# Mutating a nanobody against FliW

The target is flagellar assembly factor FliW from Pirellulaceae.

Target sequence: MRIDTQRFGTITLDQDQLFLFPGGLVGMETLRAWALLPDPDNASVAWLQSASRGDRALPLISPRAFFEGYRVQVSQRELAALHLKPGAELYVLTTIAGHSGQLTTNLRSPIVLNLNRRLGCQVITENDHPVRHPLRSLTAKPARPAAVPTSILSASQPPIRRAA

Starting nanobody, numbered sequentially along the chain: QVQLQESGGGLVQAGGSLRLSCAASGRTSSINAMGWFRQAPGKEREFVTAISTPGGRTNYADSVKGRFTISRDNAKNTAYLQMNSLKPEDTAVYYCAGGLLSYSGNIDDYDYWGQGTQVTVSS

Structure prediction before any mutation:
């Protein structure tokens, strides 16, 4: 499919490049089809681009590349939209906000992707993570050897009954 | 669910050239960036270069700029590293790496790894 985007010009997307967000994103709940695109100038930044609205895109980082020990603790109920199966490959991304020199990333409401199913959701962590965590630089530092995303699997603890 | 296989390593004299290949198989739609890292004995694994699938954006470590060129054949799911003007300092095991989206120099952006291929540059 072809889409005219404000940021990337006209792009062509294959069906297998899309992620479906059944609940959309916070503030954009009706936009459900999104593509991940690299930033043309910053190799550590990606964009979540709406496949239906060319003027809607969110800048993202991989928080594990910037922050040692970042963990996402959520109930399996919050991950239900991801249709998890054994062996699921999960990926965690956080949005960037602010201005040059004063950038922040939202560690409280990460985006979680099921790579095998190409599904996504935005969740609110049970941990006390800040919404506006400072980013000193968009150049990530290696914190350790290549790591499997670790915090999503620990979030598979029994669901918290909200109405309890 | 992605396997990466390097080939093309070997022994070469300083000033010579080698071309490495990395073939991806399995669920290759999960790879939108491919690259190389290298590790010399007693040193940490370091970034060499990477390429993104959309648009073919490239990133090079300063130590290899102008000498190394990365490219990708999307139909074959294969990345290539052309290494020219090789120096003894380039001697290392070269690891192919694959990631979802970022072509950065950060090792933590890469989720899939090959077994490595030895490159040896003699004086």
């Amino acid at each position: 499919m072809r889409i005219d985007t404000q940021r990337f010009g006209t792009i062509t997307l294959d069906q297998d490049q899309l992620f479906l967000f059944p609940g959309g994103l916070v503030g954009m709940e009706t936009l459900r089809a999104w593509a991940l695109l690299p930033d043309p100038d910053n190799a550590s930044v990606a964009w979540l681009q709406s496949a239906s609205r060319g003027d809607r895109a969110l800048p993202l980082i991989s928080p594990r590349a910037f922050f040692e020990g970042y963990r996402v603790q959520v109930s399996q109920r919050e991950l239900a939209a991801l249709h998890l199966k054994p062996g699921a490959e999960l990926y965690v991304l956080t949005t960037i906000a602010g201005h040059s020199g004063q950038l922040t990333t939202n560690l409280r409401s990460p985006i979680v992707l099921n790579l095998n199913r190409r599904l996504g959701c935005q969740v609110i962590t049970e941990n006390d993570h800040p919404v506006r965590h400072p980013l000193r630089s968009l150049t990530a530092k290696p914190a350790r050897p290549a790591a499997v995303p670790t915090s999503i699997l620990s979030a598979s603890q029994p669901p918290i009954r909200r109405a309890a | 669910q992605v396997q990466l296989q390097e080939s093309g390593g070997g022994l070469v004299q300083a000033g010579g050239s080698l071309r490495l290949s990395c073939a991806a198989s399995g669920r290759t739609s999960s790879i939108n960036a491919m690259g190389w890292f290298r590790q010399a004995p007693g040193k940490e694994r370091e970034f060499v270069t990477a390429i993104s699938t959309p648009g073919g954006r490239t990133n090079y470590a300063d130590s290899v700029k102008g000498r190394f060129t990365i490219s990708r054949d999307n139909a074959k799911n294969t990345a290539y590293l052309q290494m020219n003007s090789l120096k003894p300092e380039d001697t290392a095991v070269y690891y192919c790496a694959g990631g979802l989206l970022s072509y950065s120099g950060n090792i933590d952006d890469y989720d899939y790894w090959g077994q490595g291929t030895q490159v040896t540059v003699s004086s």

All structures and binding effects here are predicted by computation, not measured in a laboratory.

## Round 1

Problem: Is the Y103D variant likely to gain or lose affinity?

Solution: Likely to lose it. In the binder's CDR3, Y103 rests against target P38 and A43 and hydrogen-bonds to the D39 backbone. With aspartate, no reliable pose emerges. Losing the ring and bringing negative charge near target D39 may both hurt.

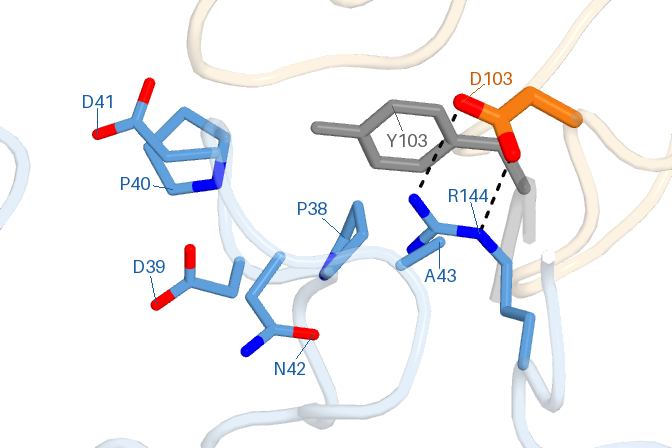
Y103D beside target P38, D39 and A43, with the old side chain gray, the new one orange and target residues blue. Dashes in these pictures mark polar contacts in a single prediction; the description keeps to bonds found in a majority of the models.

## Round 2

Problem: Is the S104Y variant predicted to be the better binder?

Solution: No, predicted worse. CDR3's S104 sits against target A43 and S44, sharing a backbone-to-backbone hydrogen bond with A43. The tyrosine variant cannot be placed with confidence, perhaps because such a close approach leaves little room for a ring.

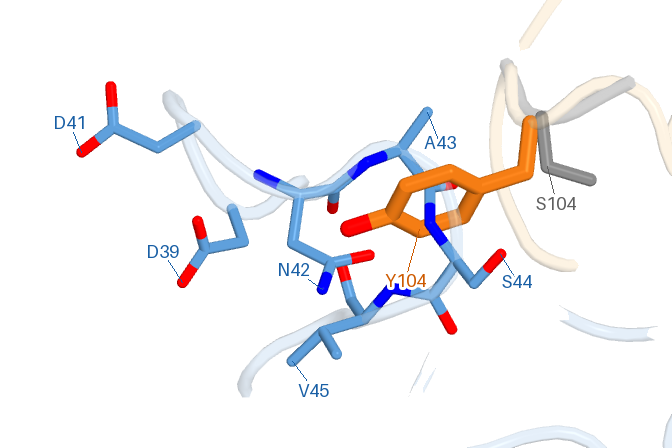
S104Y laid onto the earlier pose, near target A43, S44 and V45.

## Round 3

Problem: What consequence is N106I expected to have for binding?

Solution: Essentially none, so the starting design remains the running best. CDR3's N106 hydrogen-bonds to the backbones of target A65 and K141 and touches A65 and A140. Isoleucine gives up the bonds but keeps both packing contacts, which apparently suffices here.

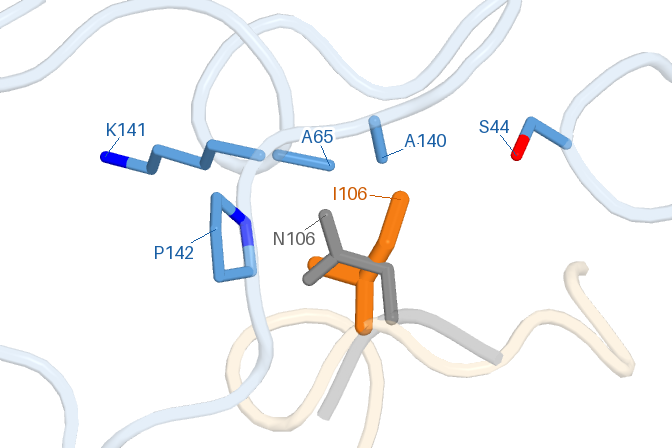
N106I with target A65, A140 and K141.

## Round 4

Problem: True or false: S104H is predicted to weaken binding.

Solution: True. Serine's snug fit against target A43 and S44 again gives way to an uncertain pose. Histidine can hydrogen-bond as serine does, so size is the likelier difficulty.

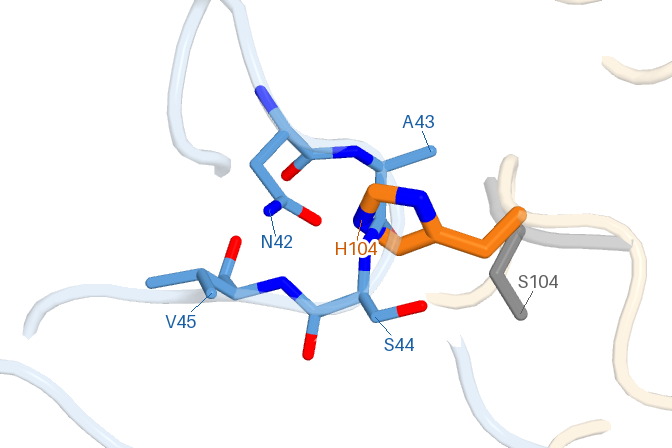
S104H overlaid on the earlier pose, with target N42, A43 and S44.

## Round 5

Problem: Does D108L give the target a stronger predicted partner than the running best?

Solution: Yes, a far stronger one, and it becomes the running best. CDR3's D108 offers only a backbone hydrogen bond to target R64. Leucine keeps it and adds contact with target A65, A143 and P149, while binder N59 now meets target A43. A hydrophobic side chain seems to suit this nonpolar patch.

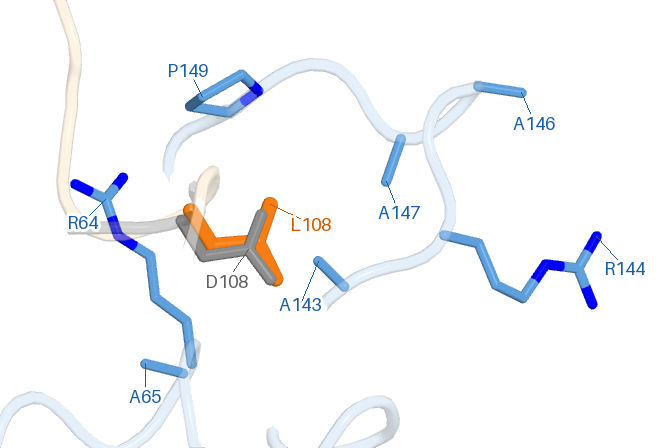
D108L among target R64, A65, A143 and P149.

## Round 6

Problem: Is the R27F variant likely to gain or lose affinity?

Solution: Likely to lose it. In the running best, CDR1's R27 forms a salt bridge with target E89 and lies against N116. Phenylalanine cannot pair with a charge and only grazes target L115, N116 and R118. Binder N59 also loses its contact with target A43.

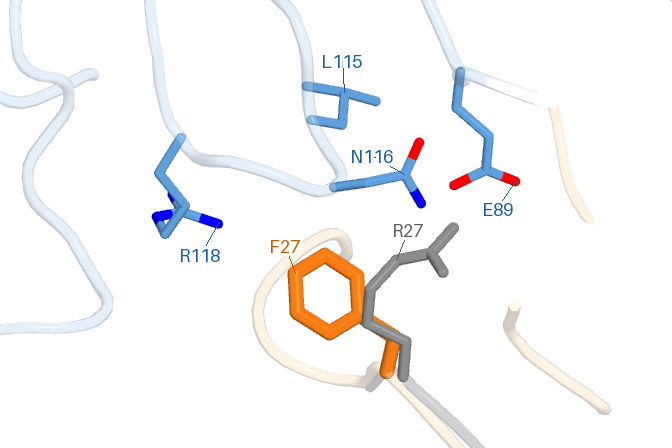
R27F near target E89, L115, N116 and R118.

## Round 7

Problem: Is the R57K variant predicted to be the better binder?

Solution: No, predicted comparable, and it is not kept. In CDR2, arginine and lysine both lean on target P40. One long, positive side chain apparently serves as well as the other.

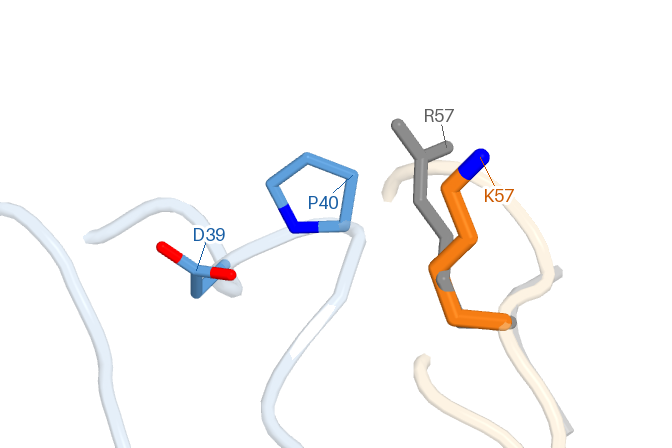
R57K beside target D39 and P40.

## Round 8

Problem: What consequence is S104F expected to have for binding?

Solution: Predicted binding becomes much weaker. Serine's close contact with target A43 and S44 is replaced by no dependable pose. Tyrosine, histidine and phenylalanine differ in polarity yet all fare poorly, which points to crowding.

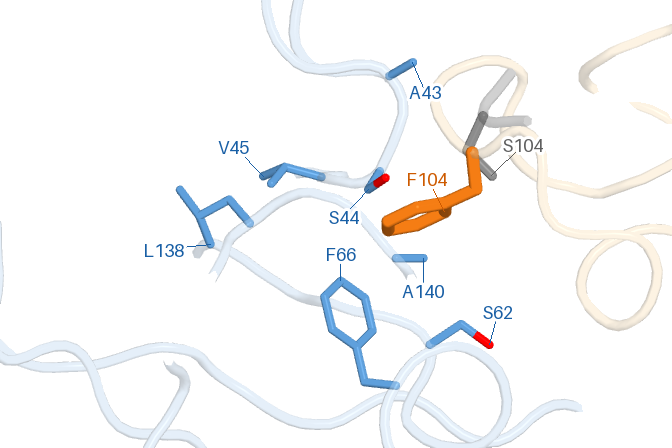
S104F placed on the earlier pose, among target A43, S44, V45 and F66.

## Round 9

Problem: True or false: R57S is predicted to weaken binding.

Solution: False, predicted binding strengthens, and R57S joins D108L in the running best. Serine keeps arginine's contact with target P40 and adds a hydrogen bond to its backbone. Lysine makes no such bond and brings no gain, so a short polar group seems the better fit.

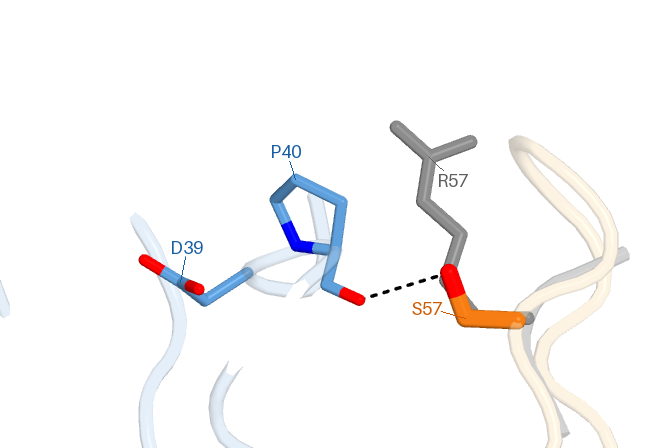
R57S next to target D39 and P40.

## Round 10

Problem: Does Y103D, made on the updated running best, give the target a stronger predicted partner?

Solution: No, a far weaker one. Binder Y103 now hydrogen-bonds to the backbones of target D39, P40 and A43, and still lies against P38 and A43. Aspartate again leaves the pose unresolved, despite the gains elsewhere.

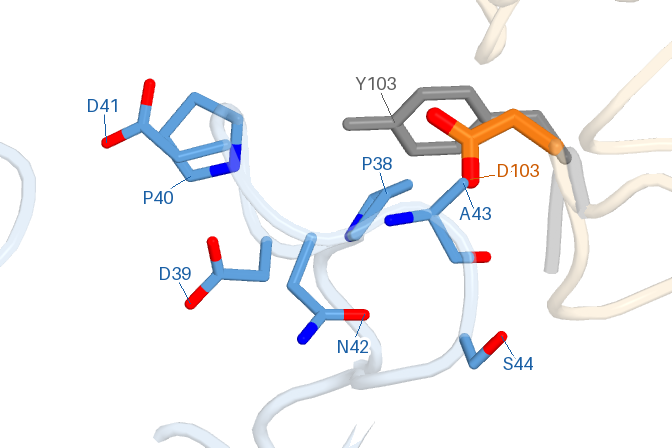
Y103D superimposed on the earlier pose, with target P38, D39, P40 and A43.

## Round 11

Problem: Is the Y103R variant likely to gain or lose affinity?

Solution: Likely to lose a great deal. Arginine might seem a match for target D39, but tyrosine's packing and hydrogen bonds give way to no trustworthy pose. Since both charges fare badly, the fit of the aromatic side chain probably matters more than charge.

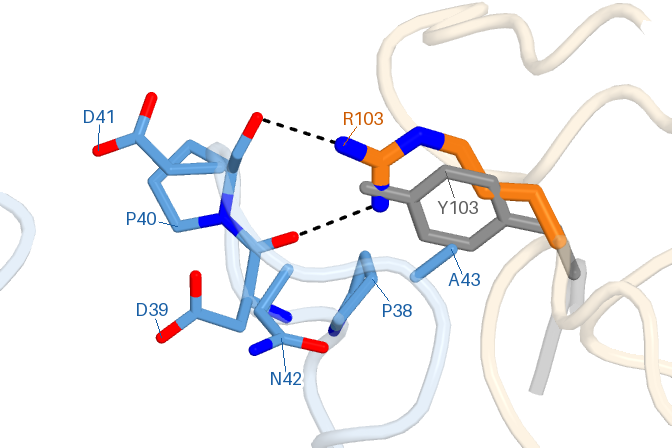
Y103R beside target P38, D39, D41 and A43.

## Round 12

Problem: Is the N106K variant predicted to be the better binder?

Solution: No, predicted far worse. Lysine loses asparagine's hydrogen bonds to target A65 and K141 and its packing against A65 and A140, touching F66 instead. Isoleucine keeps that packing in round 3, so the long, charged chain may simply fit the site poorly.

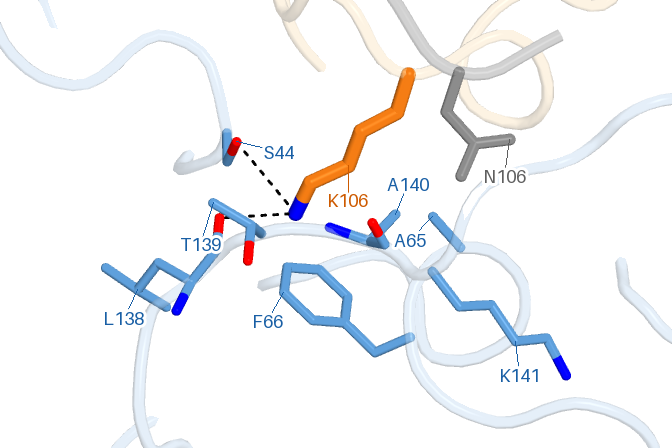
N106K among target A65, F66, A140 and K141.

## Round 13

Problem: What consequence is D111W expected to have for binding?

Solution: Predicted binding becomes weaker. CDR3's D111 forms a salt bridge with target R64 and a hydrogen bond with Y91. Tryptophan trades these for packing against target E89, L90, Y91 and L115. Binder L108 and Y112 lose their hydrogen bonds to the target, and binder R27 nears the like-charged target R118. The new contacts, including a hydrogen bond from binder S29 to target D14, apparently cannot compensate.

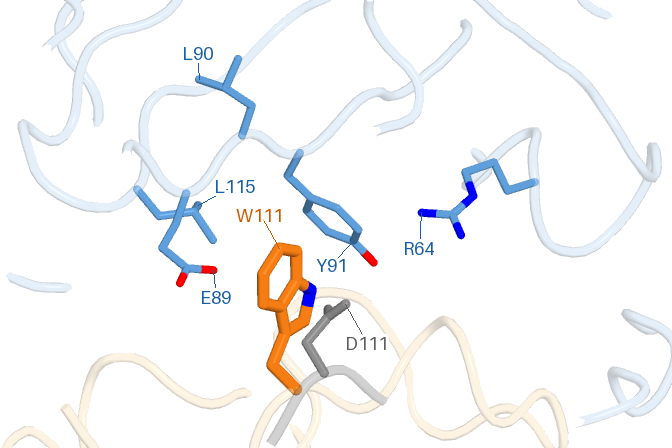
D111W with target R64, E89, Y91 and L115.

## Round 14

Problem: True or false: G105I is predicted to weaken binding.

Solution: True, by a wide margin. CDR3's G105 only brushes target P142, and isoleucine only brushes A140 and P142, so direct contacts explain little. Binder E44 and N59 lose touch with target P145 and A43, respectively. The loop may need a backbone shape that glycine allows.

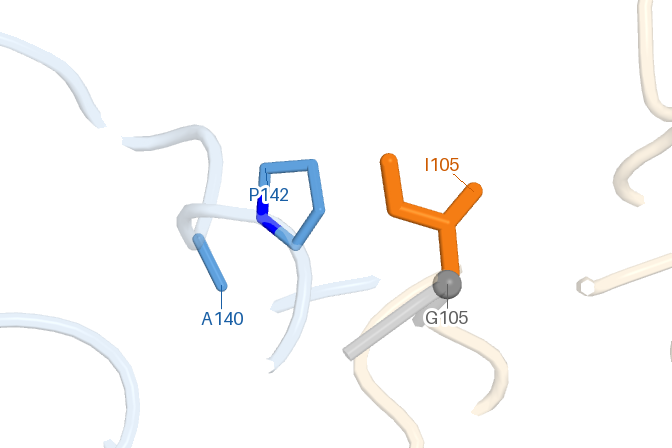
G105I near target A140 and P142.

## Round 15

Problem: Does Y112F give the target a stronger predicted partner than the running best?

Solution: No, a far weaker one. CDR3's Y112 hydrogen-bonds to target E89 and rests against it. Phenylalanine lacks the hydroxyl and scarcely reaches E89, while binder R27 loses contact with target N116. The hydroxyl probably anchors this part of the interface.

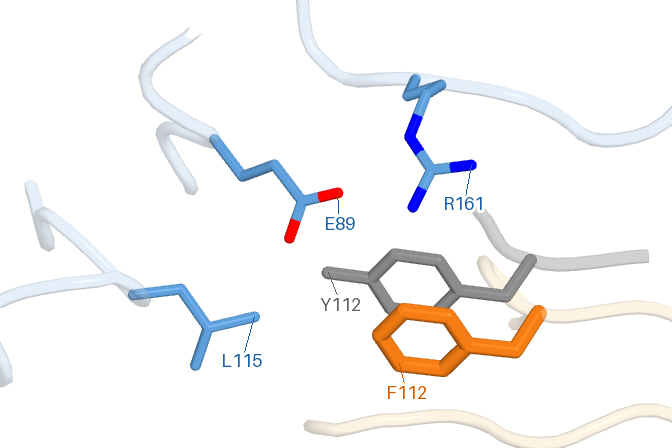
Y112F beside target E89 and L115.

## Round 16

Problem: Is the L108Q variant likely to gain or lose affinity?

Solution: Likely to lose much of it. Glutamine keeps the backbone hydrogen bond to target R64 but lies against R64 instead of A143. Aspartate, leucine and glutamine all make that bond, so leucine's advantage probably comes from nonpolar packing.

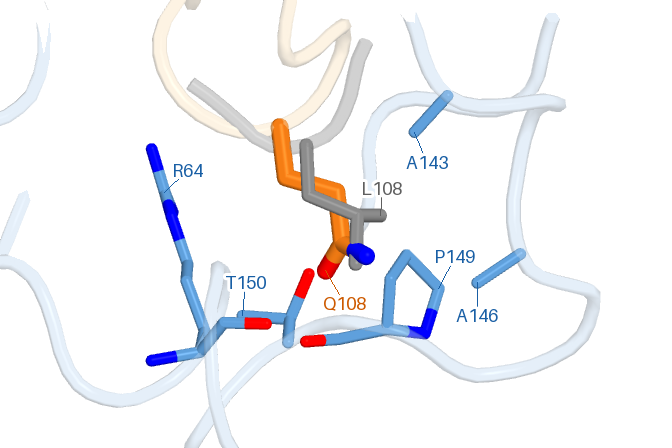
L108Q among target R64, A143 and P149.

## Round 17

Problem: Is the N106L variant predicted to be the better binder?

Solution: No, predicted far worse. Leucine cannot supply asparagine's side-chain hydrogen bonding near target A65 and K141, and no convincing pose appears. Isoleucine cannot either, yet is tolerated in the starting design. Branching or the intervening mutations might matter, but the contacts do not settle it.

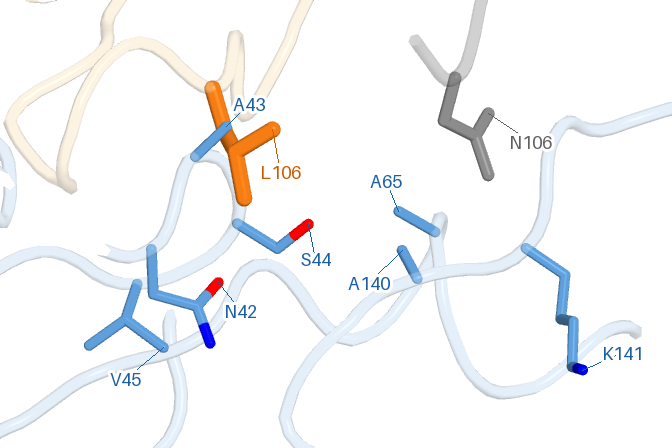
N106L laid onto the earlier pose, with target A65, A140 and K141.

## Round 18

Problem: What consequence is S102F expected to have for binding?

Solution: Predicted binding becomes much stronger, and the mutation is kept. CDR3's S102 makes a hydrogen bond to the backbone of target A43. Phenylalanine gives that up and nestles among target S44, V45, A46, I61, S62, Y91 and L93. Filling this largely hydrophobic pocket seems to outweigh both the lost bond and binder L100's lost contact with target L36.

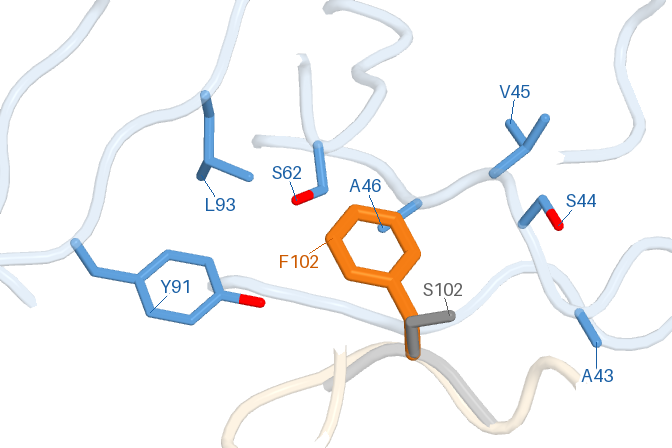
S102F among target S44, V45, A46, Y91 and L93.

## What this target wants from a binder

The best design overall carries D108L, R57S and S102F, and is predicted to bind far better than the starting nanobody.

Final sequence: QVQLQESGGGLVQAGGSLRLSCAASGRTSSINAMGWFRQAPGKEREFVTAISTPGGSTNYADSVKGRFTISRDNAKNTAYLQMNSLKPEDTAVYYCAGGLLFYSGNILDYDYWGQGTQVTVSS

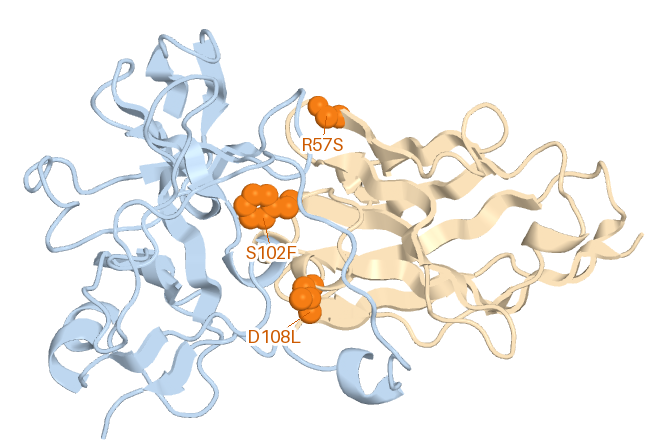
The final complex, with the target pale blue, the binder pale orange and the changed side chains as orange spheres.

The predictions favor an interface carried mainly by CDR3, with hydrophobic bulk in chosen places: phenylalanine at binder position 102, in the pocket by target V45, Y91 and L93, and leucine at 108, against target A143. Between them, they favor keeping binder Y103, S104 and N106, which hydrogen-bond to the target backbone, and glycine at 105.

They also favor specific polar partners: binder D111 for target R64, binder R27 and the Y112 hydroxyl for target E89, and serine at binder position 57 for the backbone of target P40.

On the binder, the predictions argue against charge at 103, rings at 104, isoleucine at 105, lysine or leucine at 106, polar side chains at 108, and trading the polar groups at 27, 111 or 112 for hydrophobic rings.